Mutants of a minibinder against an ArsR family transcriptional regulator

The target is an ArsR family transcriptional regulator from Pseudomonadota.

Target sequence: MELDKAAVCLSKLGNPARLAMFRLLVKAGDEGLAVGDIQKELNMPHSTLSHHISHMMTSGLLIQSREGRVLRCRLDYQLTNSLLDYLMEDCCKGLQKA

Starting binder sequence: SEITRLAKRLQSLAEQARGKDIEIVEFGARVAAISHAAVSGGVKDPKRIEKLEAFLRHNIRRVKSVLAQ

Predicted starting complex, target first:
């Protein structure tokens, strides 16, 4: 993962609403959640939710797909793991080793 | 799992420290969330697990330091 990509991902997760959305999608697992369910769980206006979904999609962390008449949001776990590996690079070399 | 336990602890500490040193606390909350996602994706490599546990403990220590101020 490149520095610029990691910075974009972290920037989008630096908002409380988007961080809460990310956590909710982690809890939901591979199946993700329909937009309506996200709205209910986060209790936010539809226009605010749509704004935050768009920001998360710009990072690539959130993938939206159509299931009939329903839009479903999922996390890109491959990208998320790549971001985690970037953050851990050189940070934790034996600081807590026995 | 130990990673799940550490990530939950980091999240709880970050919530307690809300409004203090924003950079350390908000970074900690992001690390906790990202680590939860990694567990869901199946973190199985023992060396990666050890590295992630150390990384989580490092961030826990930083947030705890903020709370002690």
């Amino acid at each position: 993962m490149e520095l610029d990509k990691a910075a974009v991902c972290l920037s989008k997760l630096g908002n409380p609403a988007r961080l809460a959305m990310f956590r909710l999608l982690v809890k939901a697992g591979d199946e993700g959640l329909a937009v309506g369910d996200i709205q209910k769980e986060l209790n936010m206006p539809h226009s605010t939710l749509s704004h935050h979904i768009s920001h998360m999609m710009t990072s690539g962390l959130l993938i939206q797909s159509r299931e009939g008449r329903v839009l479903r949001c999922r996390l890109d776990y491959q990208l998320t793991n790549s971001l985690l590996d970037y953050l851990m690079e050189d940070c934790c070399k034996g600081l807590q080793k026995a | 799992s130990e990673i799940t336990r550490l990530a939950k602890r980091l999240q709880s500490l970050a919530e307690q420290a809300r409004g203090k040193d924003i950079e350390i606390v908000e970074f900690g909350a992001r690390v906790a969330a990202i680590s939860h996602a990694a567990v869901s994706g199946g973190v199985k490599d023992p060396k990666r697990i050890e590295k992630l546990e150390a990384f989580l403990r490092h961030n826990i220590r930083r947030v705890k330091s903020v709370l002690a101020q």

All structures and changes in binding described here are computed predictions, not laboratory measurements.

Problem. Would passing over the binder mutation His58 to Arg mean missing a better binder?

Solution. No, predicted binding declines. His58, on binder helix 3, only grazes the target's Cys91 and Leu95. The Arg mutant cannot be placed reliably on the target, so contacts cannot explain the loss. The starting design remains the template, the best design so far, from which each mutant is made.

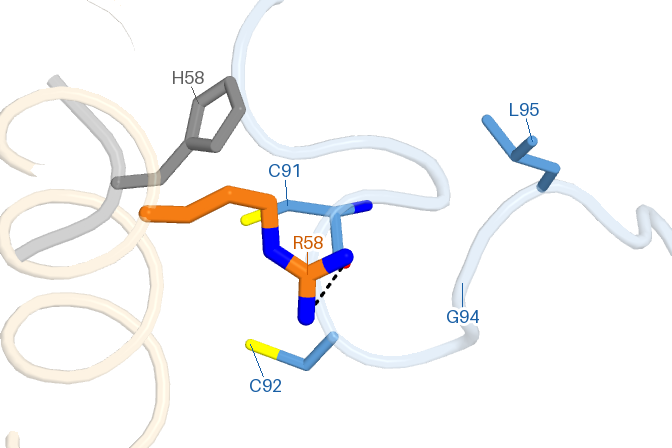
His58 to Arg near target Cys91 and Leu95, with the old side chain gray, the new one orange and target residues blue. Each close-up shows one of several predicted models, with close polar atoms joined by dashes; some don't hold up in repeat predictions, and the text doesn't count them.

Problem. Do Leu52 to Ile and Arg57 to Lys, both on helix 3, make the binder–target association less stable?

Solution. No, the modelled association becomes more stable, and both mutations enter the template. Ile52 lies against target Leu84 and Met88, as Leu did, while position 57 has no lasting contact with either side chain. Binder His58 now meets target Cys91. Ile may fit this nonpolar patch better, but neither mutation is tested alone.

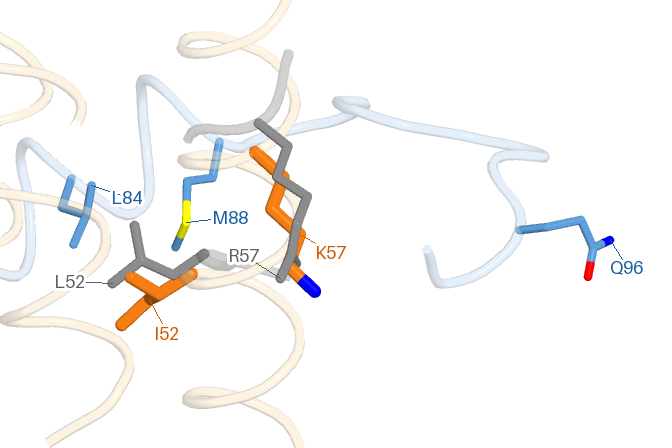
Leu52 to Ile and Arg57 to Lys, with target Leu84, Met88 and Gln96.

Problem. In which direction does Arg30 to Ile, on helix 2, push binding?

Solution. Upward, by prediction, and Ile30 is carried forward. Arg30 hydrogen-bonds to the backbone of target Leu10 and rests on Leu13. Ile gives up the bond and packs against target Leu13 and Leu19, while binder Ile34 shifts from target Leu13 to Thr80. A compact hydrocarbon probably suits these leucines better than a long, charged side chain.

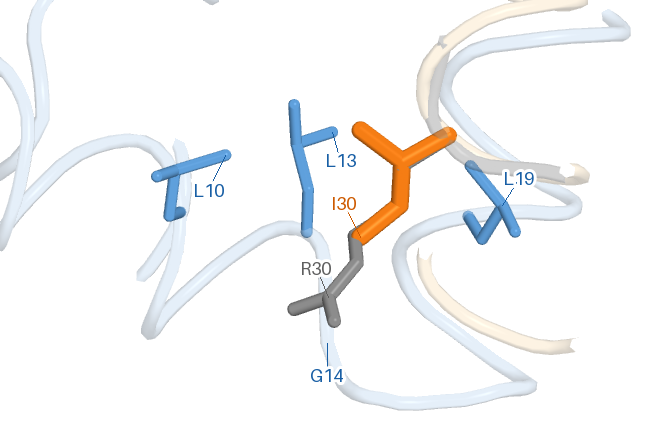
Arg30 to Ile among target Leu10, Leu13, Gly14 and Leu19.

Problem. Would a mutant with Gln11 to Glu, Ser35 to Ala and Ala54 to Lys bind less well than the template?

Solution. Yes, it is expected to, so the template stands. On helix 1, Glu11 keeps Gln's contact with target Arg23 and adds a salt bridge. Positions 35 and 54 still only skim target Leu84 and Cys92, respectively. Binder His36 loses target Val26, and binder Ile34 trades target Thr80 for Leu13. These contacts single out no cause.

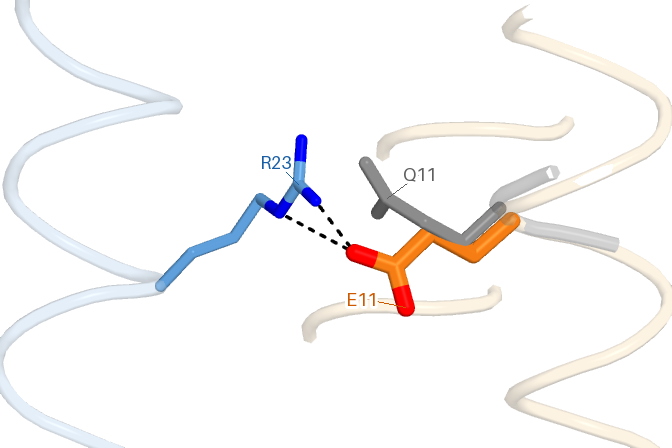
Gln11 to Glu beside target Arg23.

Problem. Does Ile34 to Gln, on helix 2, reduce the binder's affinity?

Solution. Yes, predicted affinity falls sharply, and Ile stays. Ile34 sits among target Phe22, Thr80, Leu83 and Leu84, and Gln reaches all of these but Thr80. Binder Ile30 and His58 also lose target Leu19 and Cys91, respectively. The likely cost is burying a polar amide in an oily pocket without a hydrogen-bond partner.

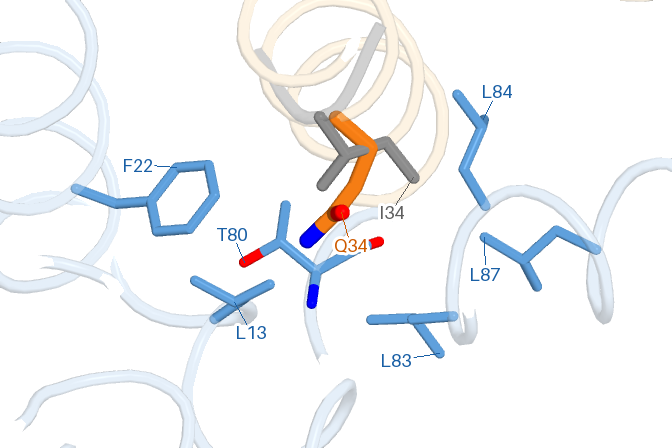
Ile34 to Gln among target Phe22, Thr80, Leu83 and Leu84.

Problem. Does Ile34 to Leu make the binder stickier to the target?

Solution. Yes, it is predicted to be stickier, and Leu34 joins the template. Leu keeps target Phe22, Leu83 and Leu84 but not Thr80. Binder Ile30 gains target Leu10, although binder His36 leaves target Val26 and binder Arg48 loses a hydrogen bond to the backbone of target Asn81. Since Leu and Gln touch the same residues, nonpolar character probably separates them, while shape may explain the gain over Ile.

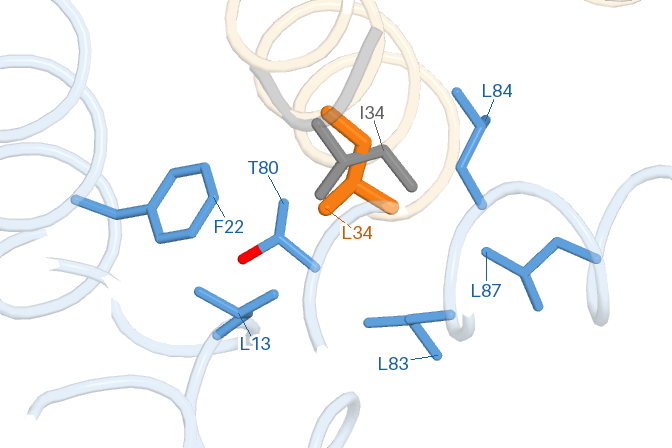
Ile34 to Leu among target Phe22, Thr80, Leu83 and Leu84.

Problem. Would skipping the combination of Glu26 to Thr, Leu34 to Tyr and Phe55 to His mean missing a better binder?

Solution. No, predicted binding drops steeply, and the mutant is set aside. In the template, Glu26 brushes target Gly14, Leu34 fills its pocket, and Phe55 on helix 3 covers target Leu84, Leu87, Met88 and Cys91. No dependable bound structure emerges for the mutant. Tyr may crowd the pocket and His may be too polar, but neither effect is isolated.

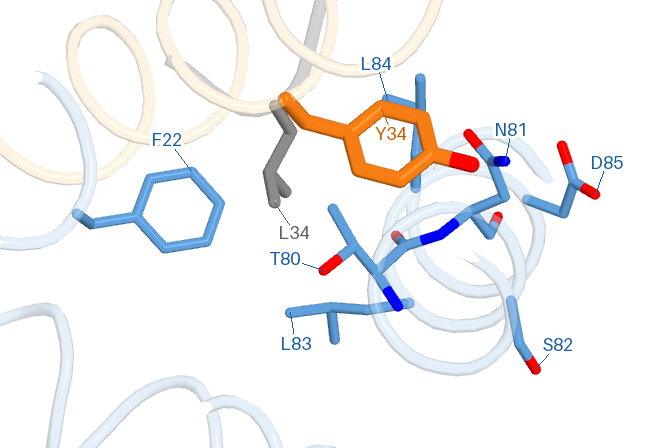
Leu34 to Tyr, laid onto the earlier design's pose, near target Phe22, Leu83 and Leu84.

Problem. Do Ile22 to Glu, Ser35 to Ala and Ser40 to Asn, all on helix 2, destabilize the association?

Solution. No, computed stability is about the same, and the template is kept. Position 22 makes no sustained contact, position 35 still grazes target Leu84, and Asn40 hydrogen-bonds to the backbone of target Val26 just as Ser does.

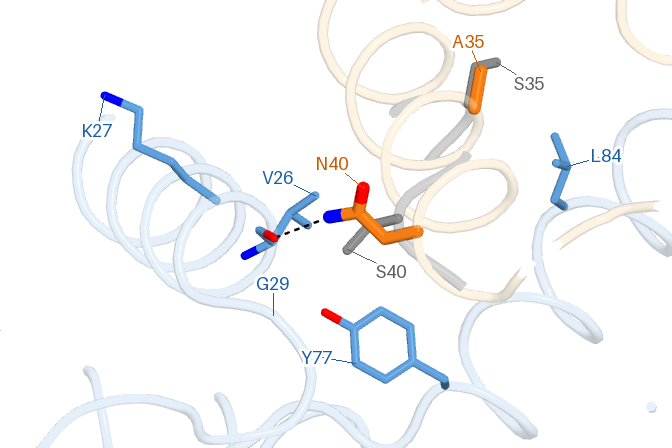
Ser40 to Asn and Ser35 to Ala, with target Val26, Tyr77 and Leu84.

Problem. Which way do Arg48 to Thr and Phe55 to Leu, both on helix 3, move binding?

Solution. Far downward in the prediction, so neither is kept. Arg48 hydrogen-bonds to target Asn81 and forms a salt bridge with Asp85, whereas the short Thr only skims target Met88. Leu55 retains target Met88 and Cys91 and adds Cys92, but loses Leu84 and Leu87. The missing polar links, the lost aromatic cover or both could be responsible.

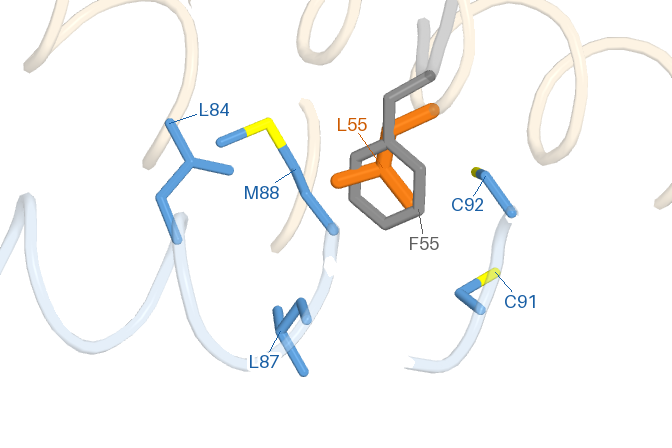
Phe55 to Leu, with target Leu84, Leu87, Met88, Cys91 and Cys92.

Problem. Would a mutant with Ile30 to Met, Ala37 to Val and Ala54 to Leu bind less well than the template?

Solution. Yes, far less well as modelled, and it is discarded. Met30 meets the same target leucines as Ile, and position 54 stays at the fringe. On helix 2, Ala37 rests against target Val26 and Tyr77, and Val adds Thr80. Its branched side chain may crowd a close fit, though the contacts do not establish which mutation hurts.

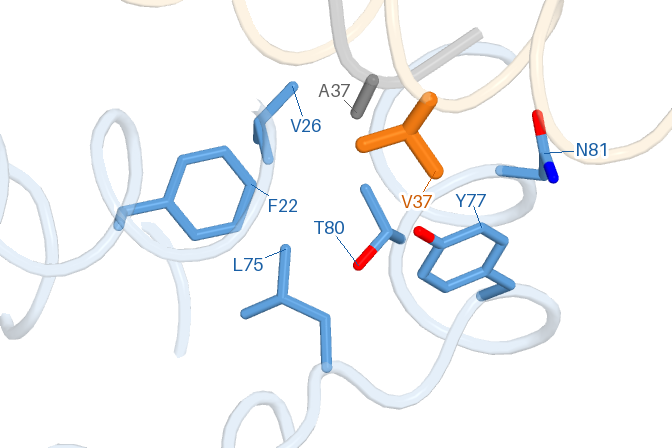
Ala37 to Val, with target Val26, Tyr77 and Thr80.

Problem. Do Leu34 to Met and Ala37 to Leu lower affinity?

Solution. Yes, computed affinity falls greatly, and the template holds. Met34 keeps Leu's partners and adds target Thr80. Leu37 extends beyond target Val26 and Tyr77 to Leu75 and Thr80, while binder Ile30 loses target Leu10. Both mutants that enlarge Ala37 fare badly, suggesting limited room there, although both carry other mutations.

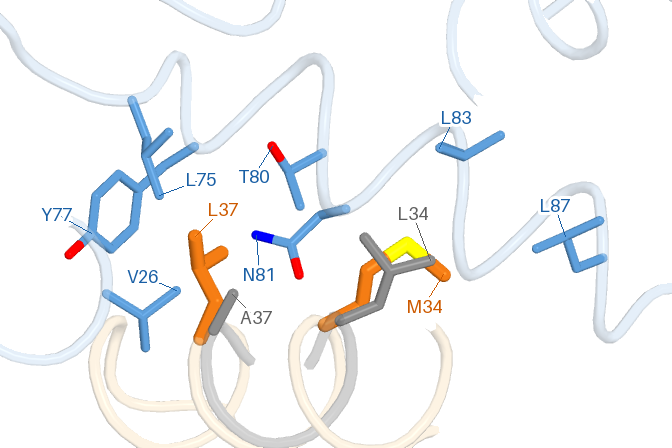
Leu34 to Met and Ala37 to Leu, with target Val26, Leu75, Tyr77, Thr80 and Leu83.

Problem. Do Lys8 to Ser, Ile22 to Glu and Ser40 to Lys make the binder stickier?

Solution. Yes, the prediction is stickier, and all three pass into the template. Positions 8 and 22 have no persistent target contact before or after. Ser40 bonds to the backbone of target Val26, whereas Lys40 lies along target Val26, Gly29 and Tyr77 and hydrogen-bonds to the backbone of Lys27. Its long hydrocarbon stem and amine tip plausibly supply the gain, but it is not tested alone.

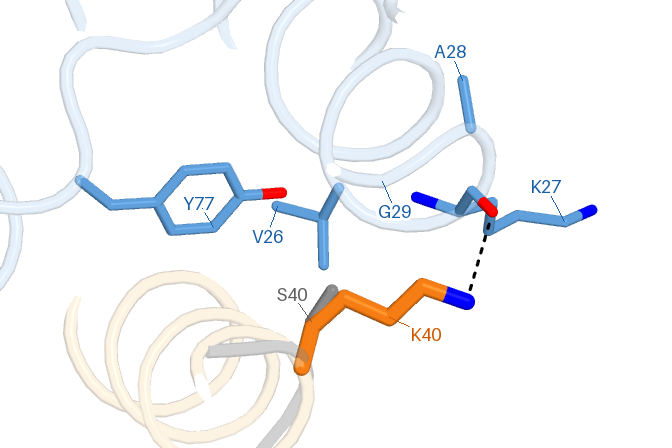
Ser40 to Lys, with target Val26, Lys27, Gly29 and Tyr77.

Problem. Would leaving out Arg61 to Ala mean missing a better binder?

Solution. No, predicted binding is about the same, and Arg stays. Neither side chain at this helix 3 position engages the target consistently, which fits the lack of effect.

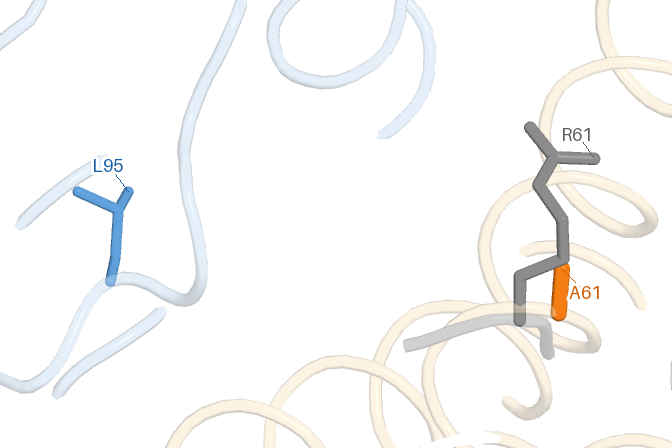
Arg61 to Ala, with target Leu95.

Problem. Do Lys51 to Tyr and Ile52 to Tyr make the association less stable?

Solution. Yes, modelled stability decreases, and neither is adopted. On helix 3, Tyr51 leans on target Met88 as Lys does. Tyr52 keeps target Leu84 and Met88 and adds a hydrogen bond to Asp85, but binder Arg48 stops packing against target Asn81. The bulky rings may disturb the fit by more than the new bond repays.

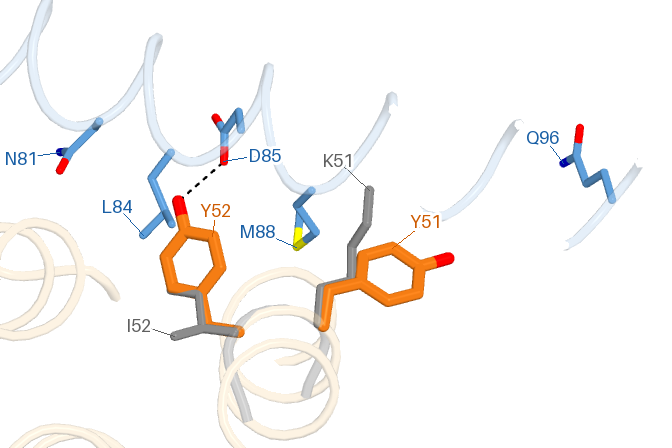
Ile52 to Tyr and Lys51 to Tyr, with target Asn81, Leu84, Asp85 and Met88.

Problem. In which direction does Gln11 to Glu alone push binding?

Solution. Nowhere much; predicted binding stays put, and Gln remains. Glu again adds a salt bridge to the contact with target Arg23, perhaps offset by the cost of drawing charges out of water. Ser35 to Ala also appears in a neutral mutant, so Ala54 to Lys becomes the suspect in the earlier loss involving all three, though the templates differ.

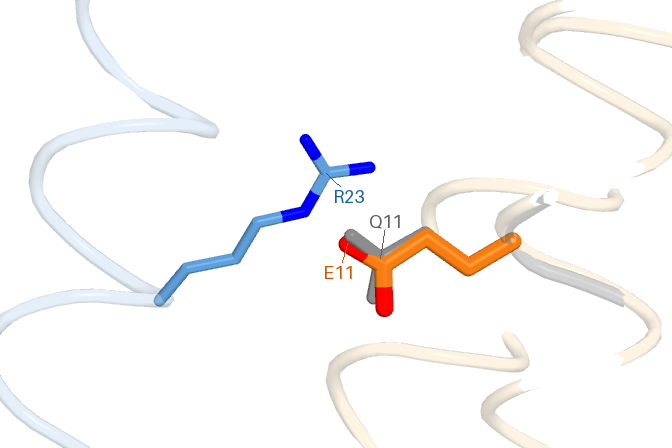
Gln11 to Glu next to target Arg23.

Problem. Would the Lys51 to Thr mutant bind less well than the template?

Solution. No, it is expected to bind about as well, and the template is unchanged. Both side chains touch target Met88, so that contact seems to need neither Lys's length nor its charge.

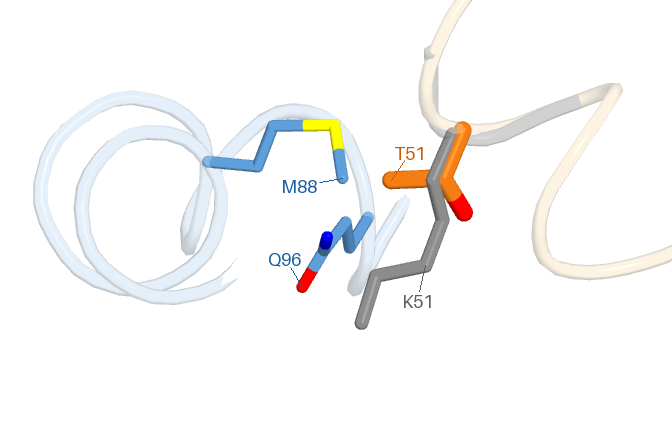
Lys51 to Thr, with target Met88 and Gln96.

Problem. Do Glu26 to Tyr and Ala33 to Tyr, both on helix 2, reduce affinity?

Solution. Yes, predicted affinity decreases, and both are dropped. Position 26 moves from target Gly14 to Pro16 and Leu19, and Tyr33 adds target Leu19 and Arg23 to Ala's contact with Phe22. Meanwhile binder Ala37 loses target Phe22, and binder Lys40 loses target Gly29. The rings may prop the helix away from the target.

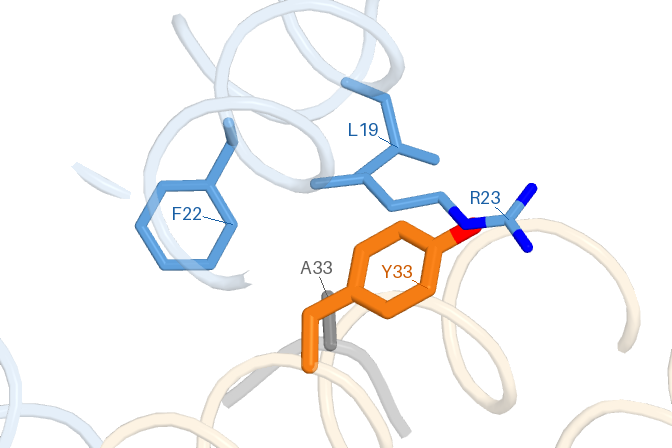
Ala33 to Tyr, with target Leu19, Phe22 and Arg23.

Problem. Does Ala54 to Ile make the binder stickier?

Solution. No, it is modelled as about equally sticky, so Ala stays. Ala54, on helix 3, has no regular partner, and Ile only just reaches target Gln96, probably burying too little surface to matter.

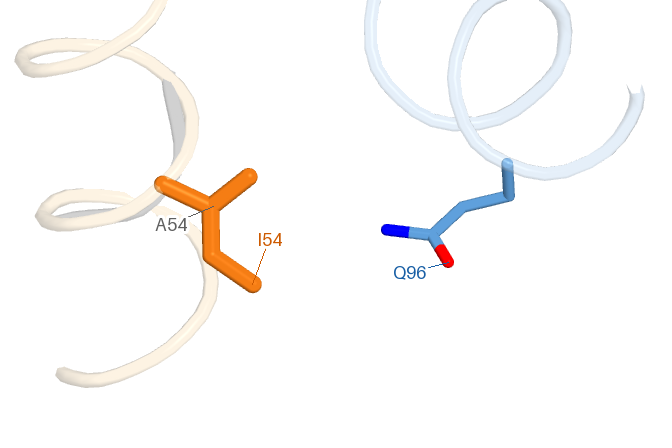
Ala54 to Ile near target Gln96.

Problem. Would dropping Ile30 to Phe from the panel mean missing a better binder?

Solution. No, computed binding declines, and Ile is retained. Phe keeps Ile's contacts with target Leu10 and Leu13 and adds Gly14. Being nonpolar is apparently not enough here, and the broad ring may fit less well than a compact side chain.

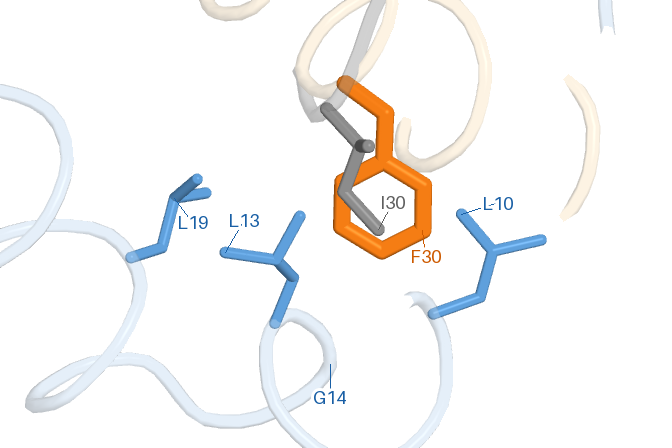
Ile30 to Phe among target Leu10, Leu13, Gly14 and Leu19.

The best design overall carries Lys8 to Ser, Ile22 to Glu, Arg30 to Ile, Ile34 to Leu, Ser40 to Lys, Leu52 to Ile and Arg57 to Lys. It is predicted to bind far better than the start, with a confidently modelled interface.

Final binder sequence: SEITRLASRLQSLAEQARGKDEEIVEFGAIVAALSHAAVKGGVKDPKRIEKIEAFLKHNIRRVKSVLAQ

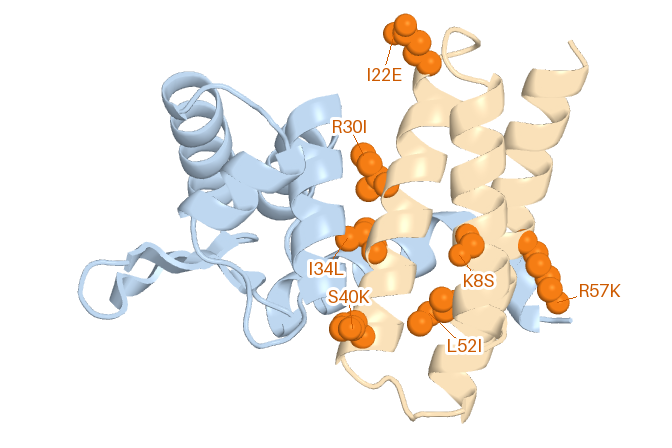
The final complex, with the target pale blue, the binder pale orange and side chains that differ from the start as orange spheres.

The predictions favor a nonpolar core presented by binder helices 2 and 3. The clearest evidence supports Ile30 against target Leu10 and Leu13, and Leu34 against target Phe22, Leu83 and Leu84. Mutants with several changes also suggest keeping Ala33 and Ala37 small near target Phe22, Ile52 aliphatic on target Leu84 and Met88, and Phe55 aromatic across target Leu84, Leu87, Met88 and Cys91.

Around that core, the favored design uses long, positively charged side chains: Lys40 reaches the backbone of target Lys27, and Arg48 pairs with target Asn81 and Asp85. Binder positions 11, 51, 54 and 61 each tolerate a substitution without predicted gain. The predictions argue against a polar residue at 34, Arg or Phe at 30 and Arg at 58, and less certainly against added bulk at 33, 37 or 52. On this target they favor side chains that fit closely over those that merely touch more residues.